The binder covered a mixed surface on a fumarylacetoacetate hydrolase family protein from Actinomycetes. Exposed hydrophobic side chains on strands and loops lay beside two acidic stretches, and the 65-residue minibinder rested two helices across them.

Target sequence: MRLARIATDSGPRPVCLRDGRWHEVADPYADTLTFTGPAHDLDGARLLAPAEPRVLLGMAHNGAPGDRDLPLQAFMKSTRTVIGPEDPIVVDEGLGQVNVEGELAVVIRRTCRRLRPGDVPSAILGYTIGNDVTAVEQTALDDKLTQAKHGDGFTPLGPWIETNLGSGDVPIAVRVNGVTVAEASTRQLAWNVSEQLVHLTRYLTLGPGDVVLTGCPFTLGPVKPGDRAEITLGGIGTLANPVRAL

Starting binder sequence: MTSHERYRAAYNEARRIFYKAYKEAIKENDRRHGKNRRSRYRIFRRLKRLFRKLQAVAHRLLVED

Predicted starting complex, target first:
Amino acid sequence: MRLARIATDSGPRPVCLRDGRWHEVADPYADTLTFTGPAHDLDGARLLAPAEPRVLLGMAHNGAPGDRDLPLQAFMKSTRTVIGPEDPIVVDEGLGQVNVEGELAVVIRRTCRRLRPGDVPSAILGYTIGNDVTAVEQTALDDKLTQAKHGDGFTPLGPWIETNLGSGDVPIAVRVNGVTVAEASTRQLAWNVSEQLVHLTRYLTLGPGDVVLTGCPFTLGPVKPGDRAEITLGGIGTLANPVRAL
Amino acid sequence: MTSHERYRAAYNEARRIFYKAYKEAIKENDRRHGKNRRSRYRIFRRLKRLFRKLQAVAHRLLVED
Repeated sequence: MRLARIATDSGPRPVCLRDGRWHEVADPYADTLTFTGPAHDLDGARLLAPAEPRVLLGMAHNGAPGDRDLPLQAFMKSTRTVIGPEDPIVVDEGLGQVNVEGELAVVIRRTCRRLRPGDVPSAILGYTIGNDVTAVEQTALDDKLTQAKHGDGFTPLGPWIETNLGSGDVPIAVRVNGVTVAEASTRQLAWNVSEQLVHLTRYLTLGPGDVVLTGCPFTLGPVKPGDRAEITLGGIGTLANPVRAL
Repeated sequence: MTSHERYRAAYNEARRIFYKAYKEAIKENDRRHGKNRRSRYRIFRRLKRLFRKLQAVAHRLLVED
């Protein structure tokens, strides 16, 4: 299934792709979807971030197989940084170079704590594209990553959630102004999604709509105001955002 | 080489240096202290701080060209 959120005159609506249109659903996290009647054409639909996390985490040290030798750790991104497709990433050039980081994002289905490997599949709603935007020079000044990870619009999510996608070998491409600057696959991640969720839920509870950015396998590149960043994941689509100055 | 290619090369080299230094320091730590989690983490924090500084230098190669 493909699940999205769209803007309407009466506010945001969760939708499922069916018969070439966006059909409204009551609860996209439910075990069985309930269609509420309204349907919208794909053309002209304004896509929003497909999830509204209460907890938003990024995995550190998960970009290459050699990262297996490092501690598995995560950092937080404020949910205030979440934006949808076509919303601006806002850069303060005074904080130094900014990178986009194209990542597979896992969207959580249900409240979970202390997951065992066998329990992980039921905890996952599906996958979307996440952009782990980073003010890179700030990472040298603040090992908590607050300064580096929290600019306005620094967590684009979208364009939708794919519920029938395997996470083990998802191609990732990053383009800036139409030029491919990086390509890789989630097969290069040192820790798979199951291992990440088992680890995280050892220490915290995740719930419906929460998001984990699963790692960046060199799928990164610098951006500046005026650029357009695009992240494509095989089996999902393309997440695109303009970059503007603060 | 383009500025993007220089950036990627410098970033990859900094990562390689970090992994090598970390593995050697952990081997020495484990010889002296066993697989002590606190002393291993202290090594990690020290080397990570250096890596972040090298990472910051690597991305400046794009700005200068």

The binder's first helix ran from the target's Pro222, Leu220 and Phe218 to its Asp67, Asp69 and Leu70. The second passed the target's His61 and the stretch from Val136 to Ala140. All structures and binding outcomes here were computed, and none was measured. Each mutant was built on and compared with the reference, the best design up to that point.

## Tyr22→Phe

Tyr22→Phe, in the first helix, was predicted to be neutral and was not kept. The tyrosine had rested against the target's Leu70, whereas phenylalanine found no consistent partner. The binder shifted, and its Tyr19 lost a hydrogen bond to target Asp67 while its Arg15 gained packing against target Gly66 and Asp67. These changes may have offset each other.

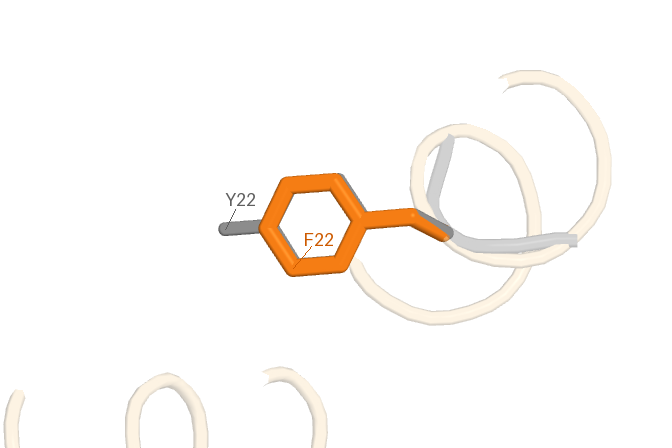
Tyr22→Phe with the old binder overlaid on the new pose, the old side chain gray and the new orange; target residues, blue in close-ups, were too distant to draw here. Throughout, dashed lines are the polar contacts of just the one model drawn; the text counts only contacts that most of the models share.

## Ala56→Val

The second-helix mutant Ala56→Val outperformed the starting design in silico and became the reference. Alanine had touched only the target's Glu137, while valine reached Val136 as well. Its two extra methyl groups probably filled space beside that hydrophobic side chain. The binder's His4 also gained hydrogen bonds to the target backbone at Phe218 and Leu220.

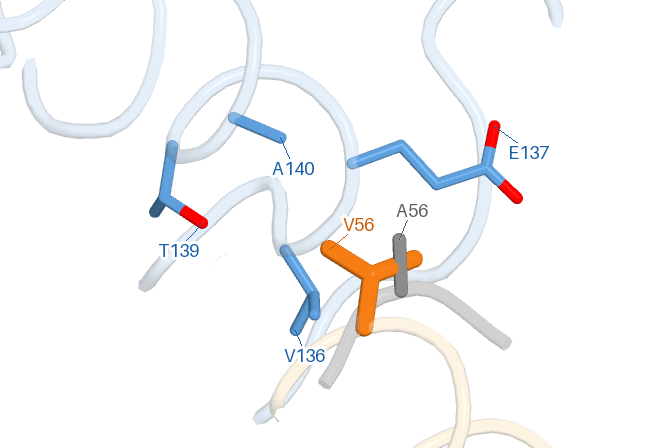
Ala56→Val with target Val136, Glu137, Thr139 and Ala140.

## Arg52→Lys

Arg52→Lys, one helical turn away, was expected to give a weaker binder. In the reference, arginine lay against the target's Thr139, Asp143 and Leu145, forming both a salt bridge with Asp143 and a hydrogen bond to its backbone. Lysine touched only Thr139 and Ala140. Positive charge alone seemed insufficient, perhaps because arginine's flat guanidinium group can engage several acceptors across a wider span.

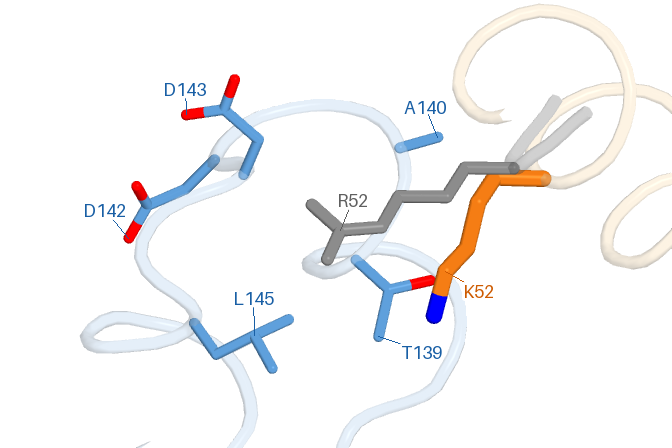
Arg52→Lys with target Thr139, Ala140, Asp143 and Leu145.

## Arg52→Gly

Arg52→Gly was predicted to be strongly deleterious. The mutant could not be placed reliably on the target, so its contacts were unknown. Removing the side chain that had held target Asp143 was a likely cause, and glycine's flexibility may also have destabilized the helix.

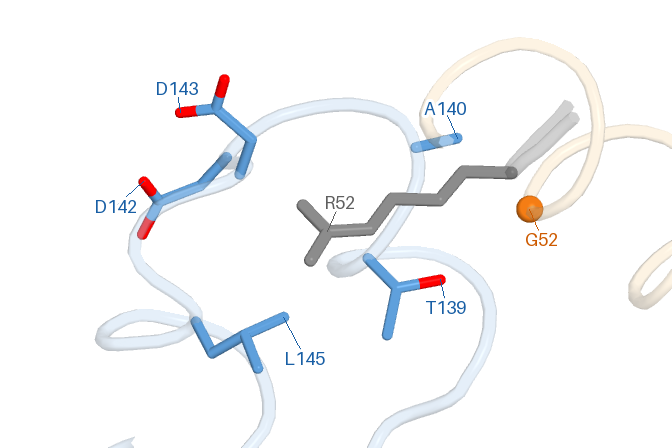
Arg52→Gly with target Thr139, Asp142, Asp143 and Leu145.

## Arg52→Met

With Arg52→Met, the binder underperformed in silico. Methionine, long but uncharged, kept contact with the target's Thr139 and lost Asp143 and Leu145. Together, the three replacements suggested that this site needed arginine's combination of reach, charge and hydrogen bonding. Arg52 stayed.

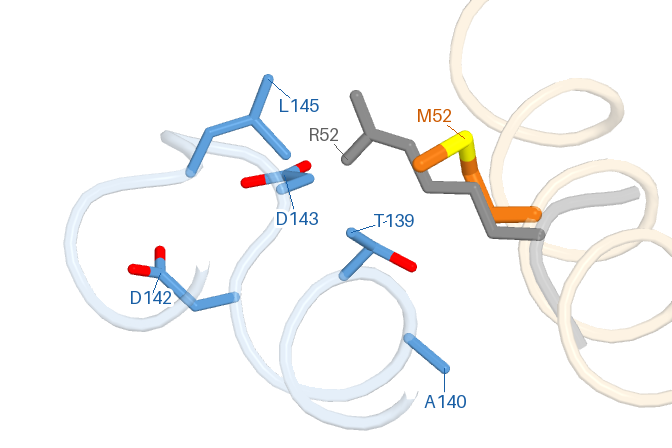
Arg52→Met with target Thr139, Asp143 and Leu145.

## Phe18→His and Lys23→Asn

The first-helix pair Phe18→His and Lys23→Asn was predicted to be deleterious and was dropped. Histidine preserved phenylalanine's contact with the target's Leu70, but the short, neutral asparagine lost lysine's packing and salt bridge with target Asp69. The salt bridge between binder Arg52 and target Asp143 also disappeared. Lost charge pairing was a plausible explanation, although neither replacement was tested alone.

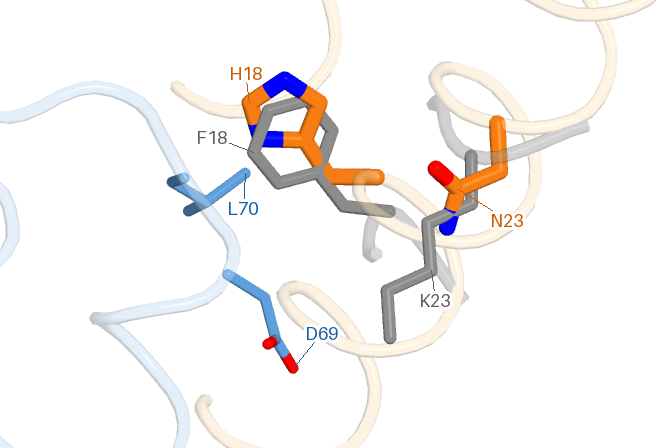
Phe18→His and Lys23→Asn with target Asp69 and Leu70.

## Tyr7→Leu

Tyr7→Leu, early in the first helix, underperformed in silico and was set aside. The tyrosine had covered the target's Phe218 and Leu220, whereas leucine only grazed Phe218. Although hydrophobic, leucine apparently lacked the reach and broad face of an aromatic ring.

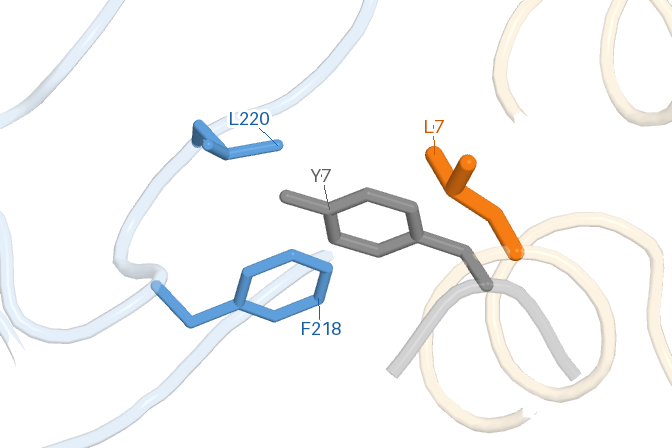
Tyr7→Leu with target Phe218 and Leu220.

## Arg8→Tyr

At the next position, Arg8→Tyr was expected to weaken binding, so arginine remained. Both side chains lay against the target's Phe218, and nothing else changed at the interface. The contacts did not explain this result.

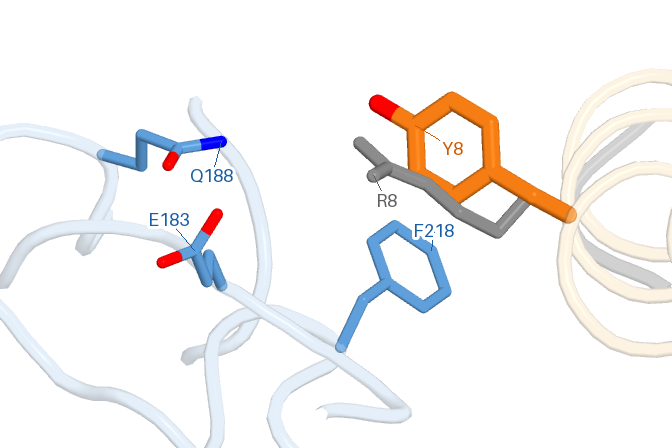
Arg8→Tyr with target Glu183, Gln188 and Phe218.

## His4→Phe and Tyr11→Phe

Combining His4→Phe and Tyr11→Phe in the first helix made little predicted difference, and neither was retained. Position 4 traded its backbone hydrogen bonds and its contact with target Ala182 for packing across target Phe218, Leu220 and Pro222. Position 11 touched Phe218 with or without its hydroxyl. The added hydrophobic contact may have balanced the lost hydrogen bonds, which included one from binder Lys48 to target His61.

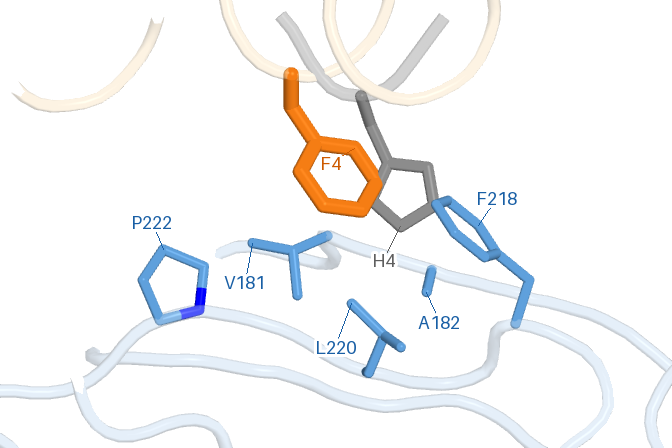
His4→Phe with target Ala182, Phe218, Leu220 and Pro222.

## Lys23→Asn and Lys53→Leu

The mutant carrying Lys23→Asn and Lys53→Leu was expected to be a much weaker binder and was discarded. On the second helix, leucine settled against the target's Ala140, which lysine had only brushed. However, position 23 again lost its salt bridge to target Asp69, and binder Arg52 lost its hydrogen bond to the backbone of target Asp143. Two setbacks cast suspicion on Lys23→Asn without isolating its effect.

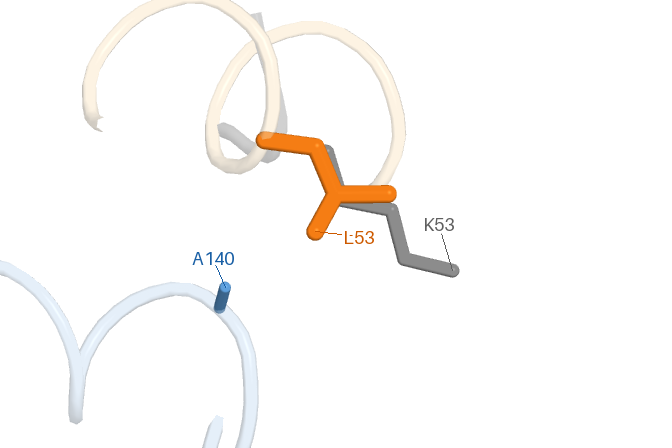
Lys53→Leu with target Ala140.

## Arg49→His

Arg49→His, in the second helix, was predicted to be deleterious and was not adopted. Arginine had lain against the target's Asp143 and formed a salt bridge with it, while histidine scarcely reached target Ala140. Being shorter and mostly uncharged, histidine was probably a poor partner for this acidic loop.

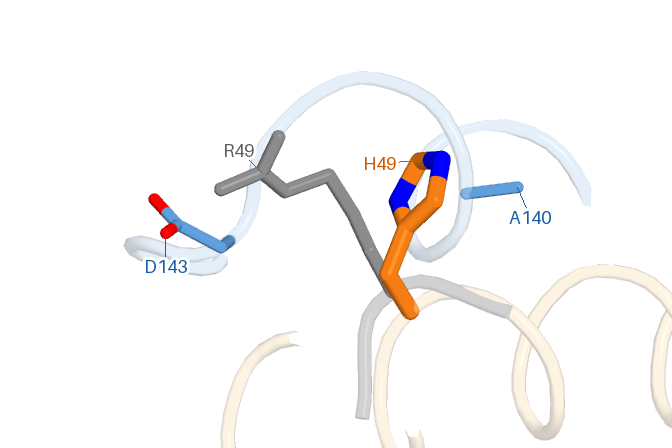
Arg49→His with target Ala140 and Asp143.

## Tyr7→Asn

Tyr7→Asn underperformed by a wide margin in silico, leaving tyrosine in place. Asparagine made only glancing contact with the target's Phe218 and Leu220, where the ring had packed. The penalty exceeded that for leucine, consistent with losing hydrophobic character as well as size.

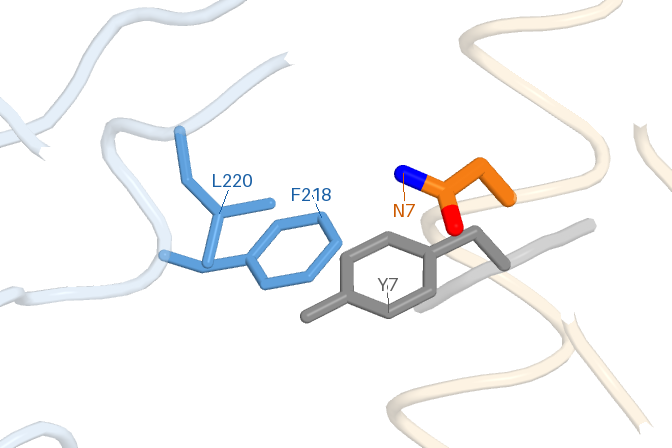
Tyr7→Asn with target Phe218 and Leu220.

## His59→Leu

Late in the second helix, His59→Leu gave a weaker predicted binder and was not kept. Histidine had hydrogen-bonded to target Asn99 and, through its own backbone, to target Gln97, while touching Val136 and Leu220. Leucine merely rested against Gln97. This partly polar site seemed to favor a side chain able both to pack and to form hydrogen bonds.

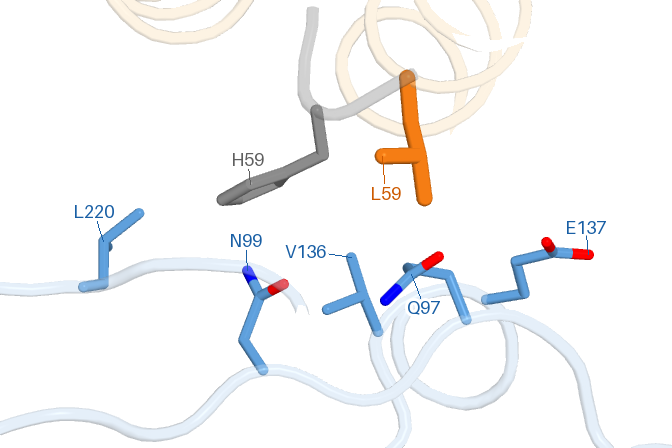
His59→Leu with target Gln97, Asn99, Val136 and Leu220.

## Arg15→Lys and Gln55→Phe

Arg15→Lys and Gln55→Phe, one in each helix, were together predicted to be beneficial and joined Val56 in the reference. Lysine preserved arginine's salt bridge to the target's Asp67, and neither residue at position 55 had a consistent target partner. Elsewhere, binder Arg37 gained a hydrogen bond to target Tyr203, and binder Tyr19 and Phe44 gained packing on target Asp67 and Leu70, respectively. Losses included the hydrogen bond from binder Lys48 to target His61. The contacts offered no clear explanation, and neither replacement could be credited alone.

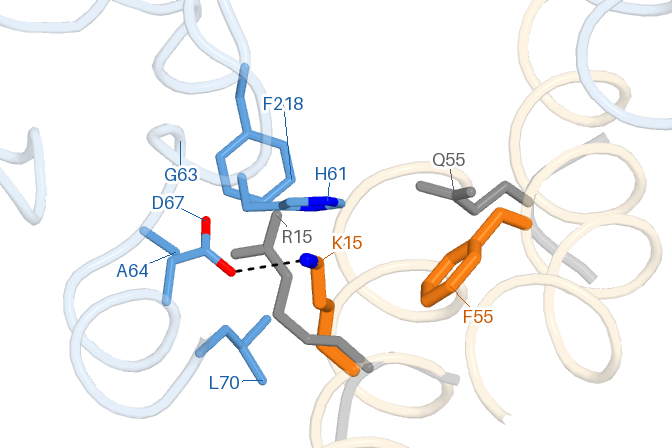
Arg15→Lys and Gln55→Phe with target His61, Asp67, Leu70 and Phe218.

## Lys48→Asp

Lys48→Asp, in the second helix, outperformed the new reference in silico and was carried forward. Lysine had only leaned against the target's His61, whereas aspartate also hydrogen-bonded to it. Binder Lys15 gained its own hydrogen bond to His61, and binder Arg52 gained others to the target backbone at Thr139 and Asp142. A short hydrogen-bond acceptor may have helped organize the polar groups around the histidine.

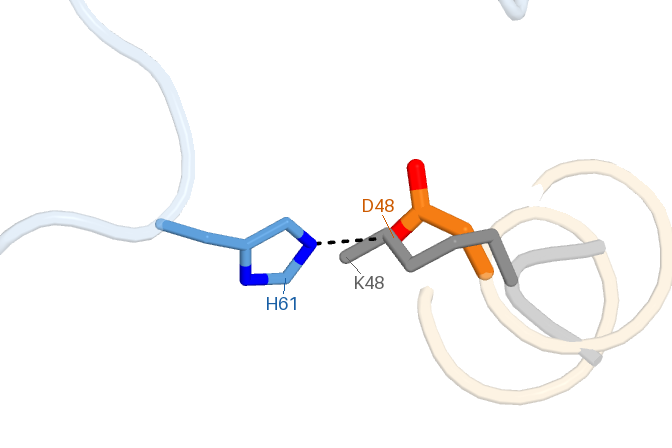
Lys48→Asp with target His61.

## The final design

The best design combined Arg15→Lys, Lys48→Asp, Gln55→Phe and Ala56→Val, and was expected to be a much stronger binder than the starting design. Its interface was predicted with confidence, and its Phe55 now lay against the target's His61.

Final binder sequence: MTSHERYRAAYNEAKRIFYKAYKEAIKENDRRHGKNRRSRYRIFRRLDRLFRKLFVVAHRLLVED

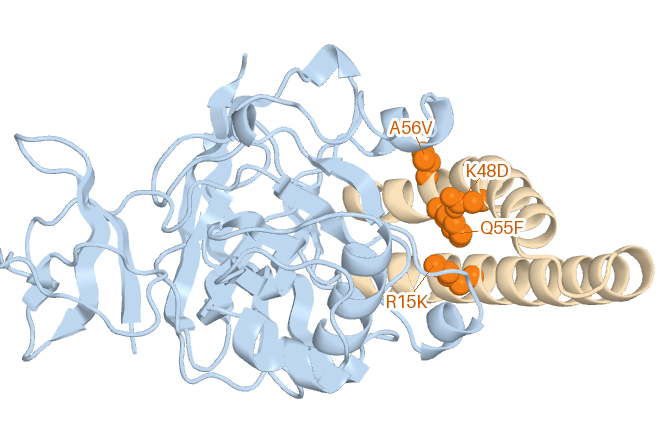
The final complex, with the target pale blue, the binder pale orange and side chains differing from the start as orange spheres.

The predictions favored a binder that matched each patch of this target separately. On the hydrophobic surfaces, that meant a large aromatic residue at binder position 7 over target Phe218 and Leu220, and valine at 56 against target Val136. Along the acidic stretches, it meant arginines at 49 and 52 facing target Asp143, a positive residue at 15 for Asp67, and probably lysine at 23 for Asp69. Histidine at 59 and aspartate at 48 supplied hydrogen bonds to the target's Asn99 and His61, respectively. The predictions argued against shrinking the binder's Tyr7, making its His59 purely hydrophobic, putting tyrosine at position 8, removing its salt bridges, or assuming that lysine could stand in for Arg52.